Changing an antibody Fv against a DUF433 protein

The target is a DUF433 domain-containing protein from a Poribacteria bacterium, possibly a single domain of it.

Target sequence: MKKSMNKVNKMPKRTYKRVNLGKYIVADPYICHGKPTFKGTRKMVHCLIEAFESGFSIDELVDEAELPRAAIVEAIELAAKAVKKYYSVPYPKPKPIEEVIKEEAASSGGVTAGDKG

Starting Fv, with each chain (H: heavy, L: light) numbered sequentially: VH: DVQLQESGPSLVKPSQTLSLTCSVTGDSITSDSWSWIRKFPGNRLEYMGYVDSEDETDYNPSLKSRISITRDTSKNQYYLDLNSVTTEDTATYYCANFEPGYWGQGTLVTVSA VL: DIVLTQSPATLSVTPGNSVSLSCRASQSTDDWVHWYQQKSHESPRLLIKYLLIRASGIPSRFRGRGRGTRFRLSINSVETEDFGMYFCQQGFSPPYTFGGGTKLEIK

Structure prediction before any mutation:
């Protein structure tokens, strides 16, 4: 009599969440310690990005890494989003154009201040 | 830059435990996983195992339950313990980061009566 | 276990010539192949990580290539400091394994 695995050692555990990052890219906690990879592979997205530093062109990566060109483009787009999100610093938001015009009229900035800002 | 340095005895008697320390400078050991690798006489390399940032380990089955890899984040060190050694464990032992790039200088450990 | 078979075991070359070292895996490693150089009395030095990526400080004459289970390390215009042992390593499936090495020696 053989026991099936689902009856002896079933333990309820927290389930780590897989995150879909695009058509070709996923972050799966059970693949490469949750680092973004190309779906169906263990090819890490950051390694593909580093391959450009090693002098590979997109066309070479399509061939050498066996990835669709669209997947490589998606990786580049994801990296660009990450740079913007992670390294942007606080900035004052632009005022609505109507407020800018109103402020310039009230202060008479160019007439009263001369060349002073 | 990251630097790794092995330390420990160079001579161990059979049946004893081989204990080595890897001291890491230039980065925190919490930023990577950390490996032990050994090179036997005759240029054969063996990946022994690693400890990750969650203190989880993955050991080469050839070492069965003889191996233990632990770390001490307060000292920025990690350790190899290899139990019940024999002369066949004579090798140069290296520590290295798992994200490949840095290796220690290696330490020769001879197992001999 | 994934077996890595390196060939040739020894490769004799005159400095200035180019060489290609072979590593073949017994099953898929995806891009999880690394190449190391080890000179006498030194620790291994990472040359190529993840099949294609040169490690920091490695001269551009070193290039990794591969498809499927066959991998190559190219060295264009071999220099005298390039002589030594070369190992491939897979990090895809535990236990991680190394090839048996190729000795690059002066002809």
């Amino acid at each position: 009599m053989k026991k099936s695995m689902n009856k002896v050692n079933k333990m309820p555990k927290r389930t780590y969440k897989r995150v879909n990052l695009g058509k070709y890219i996923v972050a799966d906690p059970y693949i490469c310690h949750g680092k973004p990879t190309f779906k169906g592979t263990r090819k890490m997205v950051h390694c593909l990005i580093e391959a450009f530093e090693s002098g590979f062109s997109i066309d070479e990566l399509v061939d050498e890494a066996e990835l669709p060109r669209a997947a490589i483009v998606e990786a580049i787009e994801l990296a660009a989003k990450a740079v913007k999100k992670y390294y942007s610093v606080p900035y004052p938001k632009p005022k609505p154009i109507e407020e800018v015009i109103k402020e310039e009229a009230a202060s008479s900035g160019g007439v009263t201040a001369g060349d002073k800002g | 830059d990251v630097q790794l340095q092995e330390s420990g005895p160079s001579l161990v008697k059979p049946s004893q435990t081989l204990s080595l320390t890897c001291s890491v400078t230039g980065d925190s050991i919490t930023s990577d996983s950390w490996s032990w690798i050994r090179k036997f006489p005759g240029n054969r390399l063996e990946y022994m195992g690693y400890v990750d940032s969650e203190d989880e380990t993955d050991y080469n089955p050839s070492l069965k339950s003889r191996i233990s890899i632990t770390r001490d984040t307060s000292k920025n060190q990690y350790y190899l313990d290899l139990n019940s050694v024999t002369t066949e464990d004579t090798a140069t032992y290296y520590c290295a980061n798992f994200e490949p790039g840095y290796w220690g200088q290696g330490t020769l450990v001879t197992v001999s009566a | 276990d994934i077996v890595l078979t390196q060939s040739p075991a020894t490769l004799s070359v005159t400095p200035g010539n180019s060489v290609s070292l072979s590593c073949r895996a017994s099953q898929s490693t995806d891009d999880w192949v690394h190449w190391y150089q080890q000179k006498s009395h030194e620790s291994p030095r990472l040359l190529i990580k993840y099949l294609l990526i040169r490690a920091s400080g490695i001269p551009s004459r070193f290039r990794g290539r591969g498809r499927g289970t066959r991998f190559r390390l190219s060295i264009n215009s071999v220099e005298t400091e390039d002589f030594g042992m070369y190992f491939c390593q897979q990090g895809f499936s535990p236990p991680y394994t190394f090839g048996g090495g190729t000795k690059l020696e002066i002809k």

None of these binders has been made or tested, so all structures and binding effects are predictions.

Q: Round 1 tries L:D30E/I53T. In CDR-L1, L:D30 forms a salt bridge with target K43 and a hydrogen bond to the backbone of target R42. In CDR-L2, L:I53 rests on target C47, E50 and A51. What happens?

A: Predicted binding is about the same, and the starting design remains the parent, the best so far. The pose shifts. L:E30 keeps the hydrogen bond and leans on R42 instead of K43, while L:T53 touches only E50. Keeping an acid near these basic residues may help.

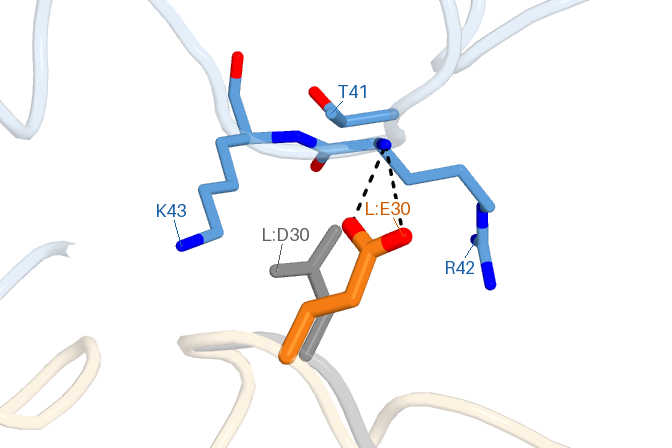
L:D30E beside target T41, R42 and K43, with the old side chain gray, the new one orange and the target blue. Only one of the repeated predictions is pictured each time, with dashes for its possible hydrogen bonds; a bond that most other predictions lack is treated as absent in the text.

Q: Round 2 is L:Y50F/R54F/F92H. In CDR-L2, L:Y50 lies against target M44 and C47, and the L:R54 backbone hydrogen-bonds to target S54. In CDR-L3, L:F92 packs against target R42 and binds it through a backbone hydrogen bond. How does this compare?

A: It ranks worse, and the parent stays. No reliable pose emerges, so contacts cannot show which change is responsible.

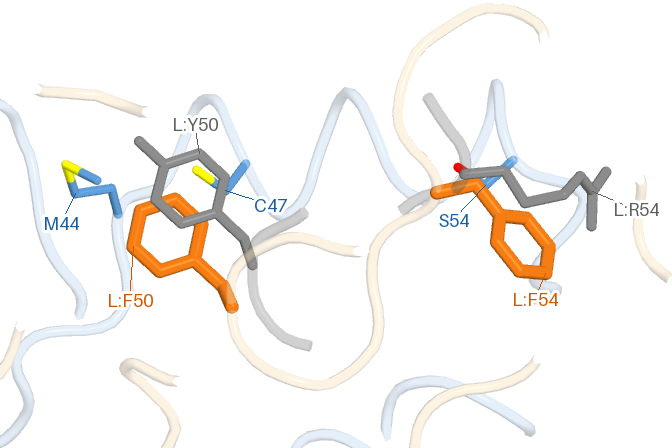
L:Y50F/R54F with target M44, C47 and S54.

Q: Round 3 makes L:D30T/D31E/I53L. Both CDR-L1 aspartates pair with target K43, and L:I53 covers target C47, E50 and A51. What is the effect?

A: Predicted binding is far weaker, and the changes are dropped. The model cannot place the binder with confidence. Removing the charge at L:30 may matter, but the two conservative changes cannot be cleared.

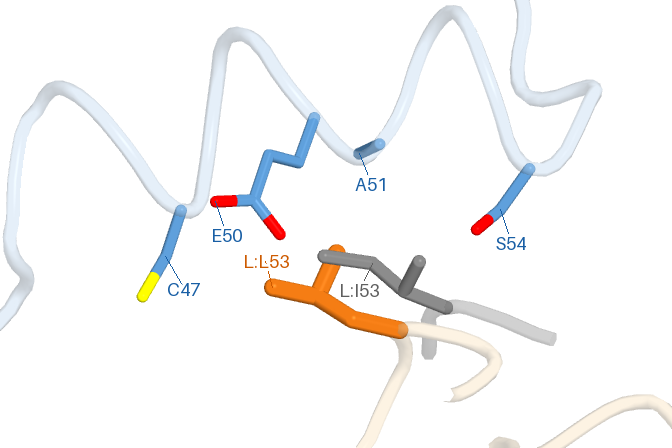
L:I53L with target C47, E50, A51 and S54.

Q: Round 4 changes a single residue, L:F92W, where the phenylalanine ring sits against target R42. What does a larger ring do?

A: It is predicted to stabilize the complex, and the variant becomes the parent. L:W92 keeps the packing and the backbone hydrogen bond, although L:D30 loses its hydrogen bond to R42. The contacts show no obvious gain, but the broader indole may offer the arginine a better surface.

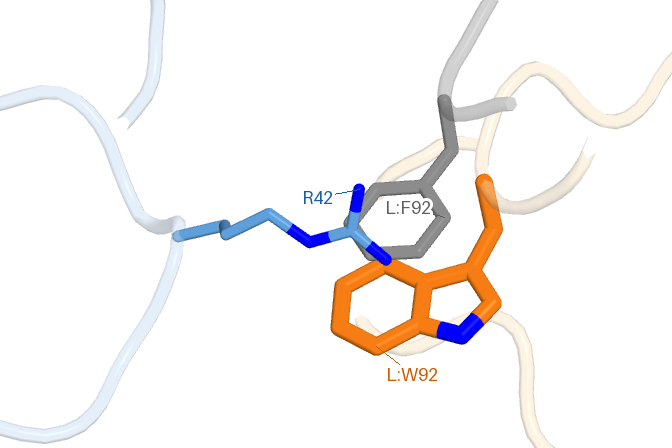
L:F92W with target R42.

Q: Round 5 brings L:D31N/I53V. L:D31 has a salt bridge to target K43, and L:I53 contacts target C47, E50 and A51. How does the pair fare?

A: It ranks better, and both changes carry forward. L:N31 still touches K43 without the salt bridge, and L:V53 touches E50 and A51. The contacts do not explain the gain. Perhaps L:D30 supplies enough charge for K43, or valine fits more easily against the target helix.

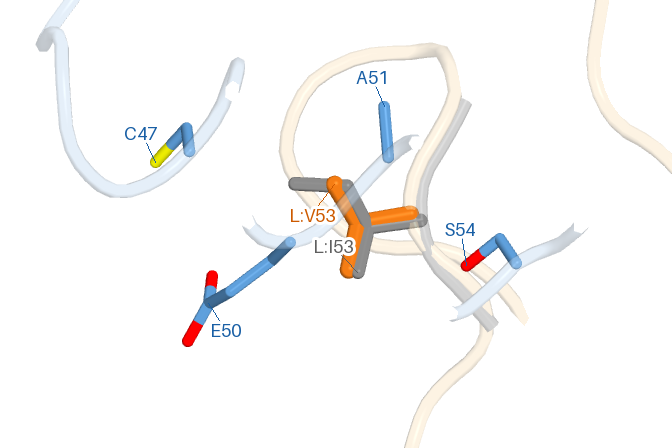
L:I53V with target C47, E50, A51 and S54.

Q: Round 6 tries L:V53W/R54N. L:V53 sits on target E50 and A51, while L:R54 now packs against target S54 and hydrogen-bonds with it through both backbone and side chain. What follows?

A: The variant is predicted to bind far more weakly and is discarded. Its pose is uncertain. Tryptophan may be too bulky so close to the helix, and asparagine may lack the arginine's reach.

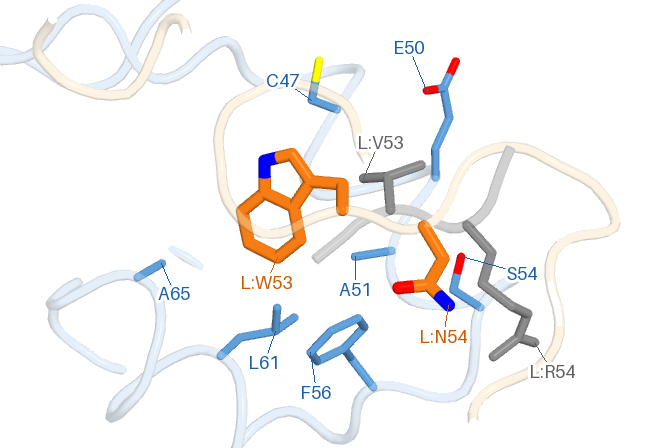
L:V53W/R54N with target C47, E50, A51, S54, F56, L61 and A65.

Q: Round 7 combines L:Y50R/V53F/W92D. The old residues contact target M44 and C47, target E50 and A51, and target R42, respectively. Where does it rank?

A: Far worse, so the parent is unchanged. There is no dependable pose to inspect. A charge on the nonpolar M44 and C47 patch, or a ring crowding the helix, could each be costly.

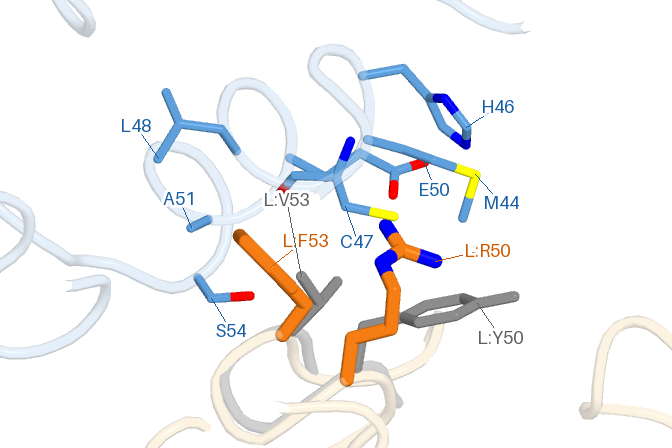
L:Y50R/V53F, laid onto the parent's pose, with target M44, H46, C47, L48, E50, A51 and S54.

Q: Round 8 makes only L:D30F, replacing the aspartate that pairs with target K43 and lies by the backbone of target R42. What is the result?

A: The change is predicted to destabilize the complex greatly and is not kept. The binder no longer settles into a credible pose. Since nothing else changed, this basic target loop probably needs the acid, has no room for the ring, or both.

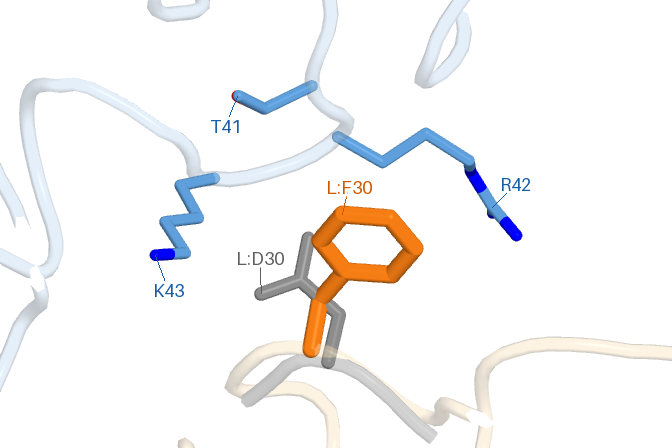
L:D30F with target T41, R42 and K43.

Q: Round 9 is L:V53Y alone, where valine touches target E50 and A51. How does tyrosine do?

A: Predicted binding is much weaker, and valine stays. L:Y53 leaves E50 and packs against C47, L48 and A51 in a shifted pose. L:L52 gains contact with target A65, but L:D30 stops packing against target K43. The ring apparently fits only by displacing the binder, consistent with the earlier aromatic variants here.

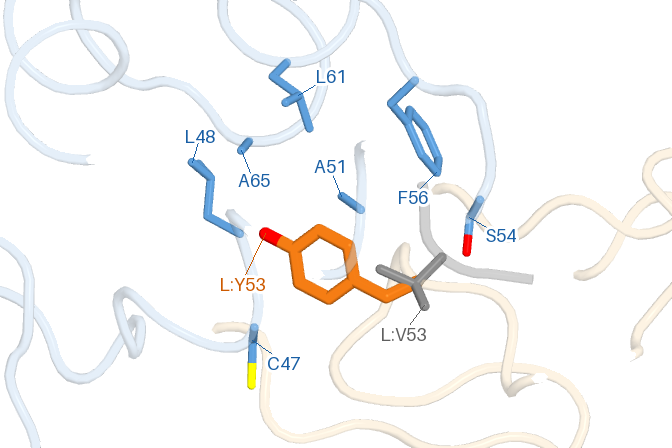
L:V53Y with target C47, L48, A51, S54, F56, L61 and A65.

Q: Round 10 joins H:E99A with L:K49R/L52W. H:E99, in CDR-H3, forms a salt bridge with target K35. Framework residue L:K49 now only grazes target E50, and L:L52, in CDR-L2, touches target F56 and E64. What comes of these changes?

A: The variant is predicted to bind more tightly and becomes the parent. H:A99 has no lasting target contact, while L:R49 forms a salt bridge with E50. L:W52 spreads over A51, F56, L61, E64 and A65, hydrogen-bonds to E64, and bonds to S54 through its backbone. L:V53 loses contact with A51. Filling this largely hydrophobic pocket and reaching E50 are both plausible gains, though neither is isolated.

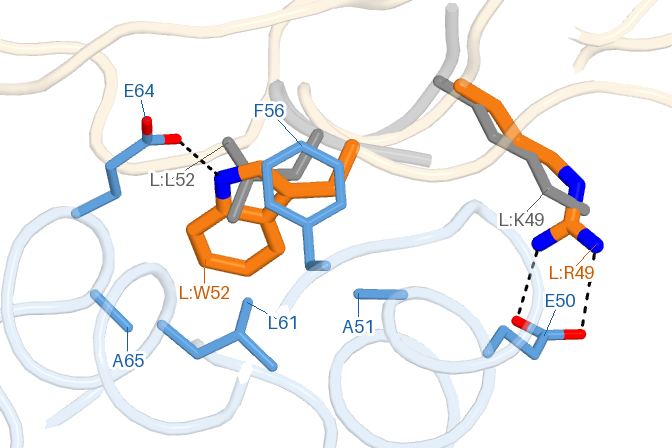
L:K49R/L52W with target E50, A51, F56, L61, E64 and A65.

Q: Round 11 tries L:D30Y/W32E/W52N. L:D30 pairs with target K43, and L:W52 fills the pocket by target F56. L:W32, in CDR-L1, covers target C32, R42 and M44 and hydrogen-bonds to the R42 backbone. How does it fare?

A: It ranks far worse and is set aside. No trustworthy pose is found. Losing two large nonpolar surfaces probably hurts, and a ring at L:30 was already costly by itself.

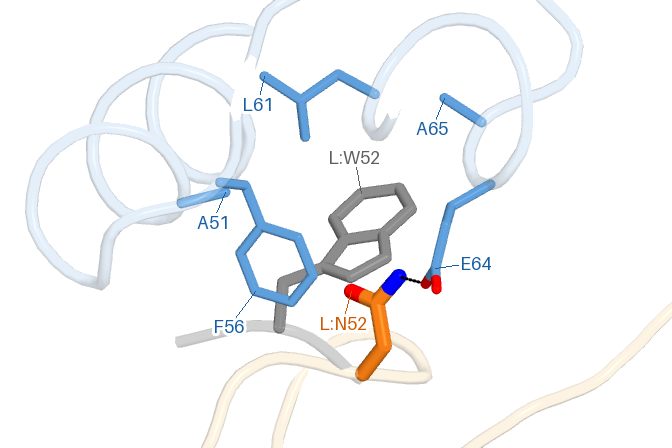
L:W52N with target A51, F56, L61, E64 and A65.

Q: Round 12 reverses an earlier change with H:A99E. The alanine has no steady contact with the target. Does glutamate make a difference?

A: Predicted binding is essentially unchanged, and the parent keeps alanine. H:E99 makes no steady contact either, while L:W52 additionally touches target L48. This suggests that the gain in round 10 came from the light-chain changes.

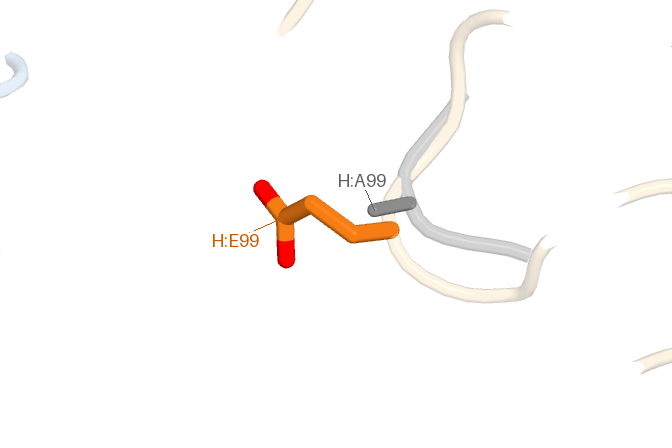
H:A99E, with no target residue near enough to draw.

Q: Round 13 makes L:Y50F/V53A/R54Y. L:Y50 contacts target M44 and C47, L:V53 now contacts target C47 and E50, and L:R54 packs against and hydrogen-bonds to target S54. What happens?

A: The set is predicted to destabilize the complex substantially, so the parent stands. L:F50 keeps its packing, but L:A53 loses C47. L:Y54 retains its packing and backbone bond but loses the arginine's hydrogen bond to the S54 backbone. Either loss could matter, as could the missing hydroxyl at L:50.

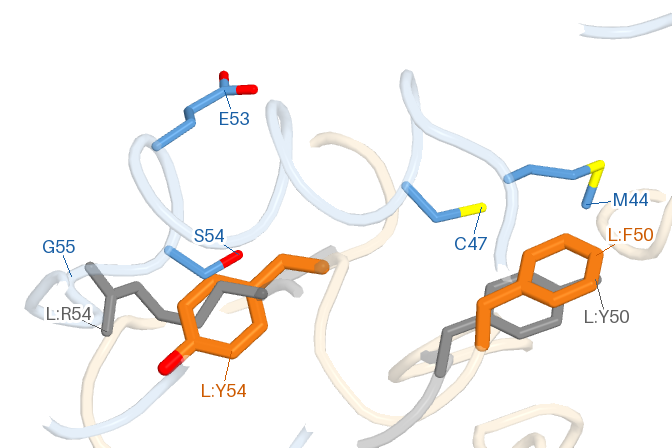
L:Y50F/R54Y with target M44, C47, E53, S54 and G55.

Q: Round 14 is L:W92D alone. The tryptophan packs against target R42 and hydrogen-bonds to it through the backbone. How does an acid compare?

A: It ranks about level, and tryptophan is retained. L:D92 keeps the backbone bond and trades packing for a salt bridge with R42. L:D30 also gains packing and a hydrogen bond with R42, and L:N31 touches target K43. Charge pairing seems able to stand in for the ring, which points suspicion in round 7 toward the other two changes.

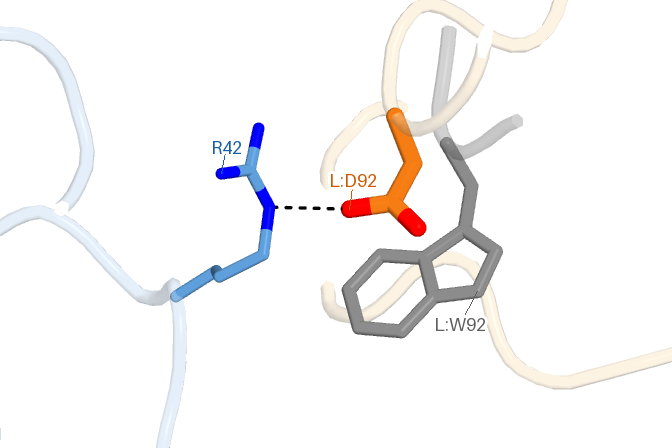
L:W92D with target R42.

Q: Round 15 tries L:D30W/W32M/R54A. The old residues engage target K43, the target patch of C32, R42 and M44, and target S54, respectively. What is the outcome?

A: Predicted binding is far weaker, and the changes are dropped. L:W30 touches T41, R42 and K43 but cannot form a salt bridge. L:M32 only brushes its patch, and L:A54 keeps just the backbone bond. L:V53 also loses target C47, and L:W92 its hydrogen bond to R42. The damage is probably shared.

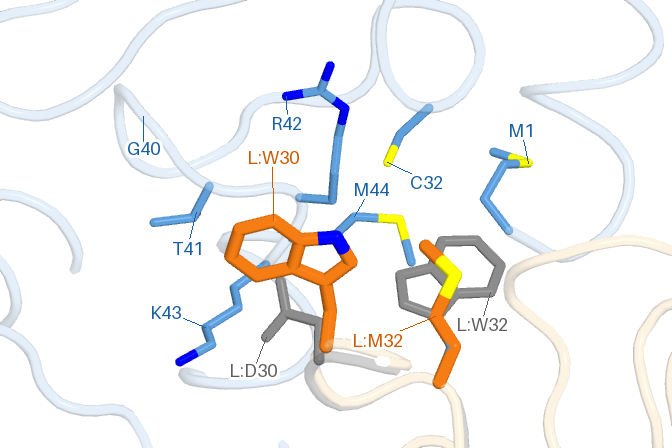
L:D30W/W32M, with the parent laid onto the new pose, near target M1, C32, G40, T41, R42, K43 and M44.

The best design is the parent from round 10, carrying H:E99A and L:D31N/K49R/L52W/I53V/F92W. It ranks far better than the start and has a confidently predicted interface.

Final sequence: VH: DVQLQESGPSLVKPSQTLSLTCSVTGDSITSDSWSWIRKFPGNRLEYMGYVDSEDETDYNPSLKSRISITRDTSKNQYYLDLNSVTTEDTATYYCANFAPGYWGQGTLVTVSA VL: DIVLTQSPATLSVTPGNSVSLSCRASQSTDNWVHWYQQKSHESPRLLIRYLWVRASGIPSRFRGRGRGTRFRLSINSVETEDFGMYFCQQGWSPPYTFGGGTKLEIK

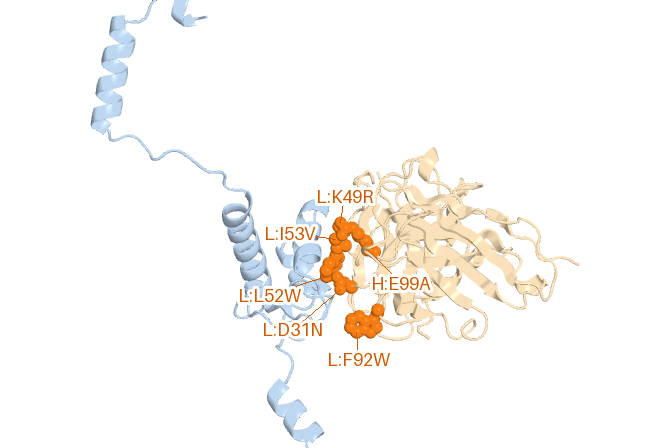
The final complex, with the target pale blue, the binder pale orange and side chains that differ from the start as orange spheres.

Against this target, the predictions favor an interface carried by the light chain. At the basic R42 and K43 loop, they favor an acid at L:30 and either tryptophan or aspartate at L:92, while L:31 need not be charged. L:W32 and L:Y50 cover the surface around target M44, and L:R54 holds target S54. Every variant replacing them ranked worse, though always alongside other changes.

Along the target helices, the favored combination is tryptophan at L:52 in the F56 and L61 pocket, a compact branched residue such as valine at L:53, and arginine at L:49 facing E50. Framework residues L:R63, L:R65 and L:R67 form salt bridges with target E60, D63 and E64, but were never varied. H:99 appears to matter little. The clearest things to avoid are aromatic side chains at L:30 and L:53, where a single such change makes predicted binding far weaker.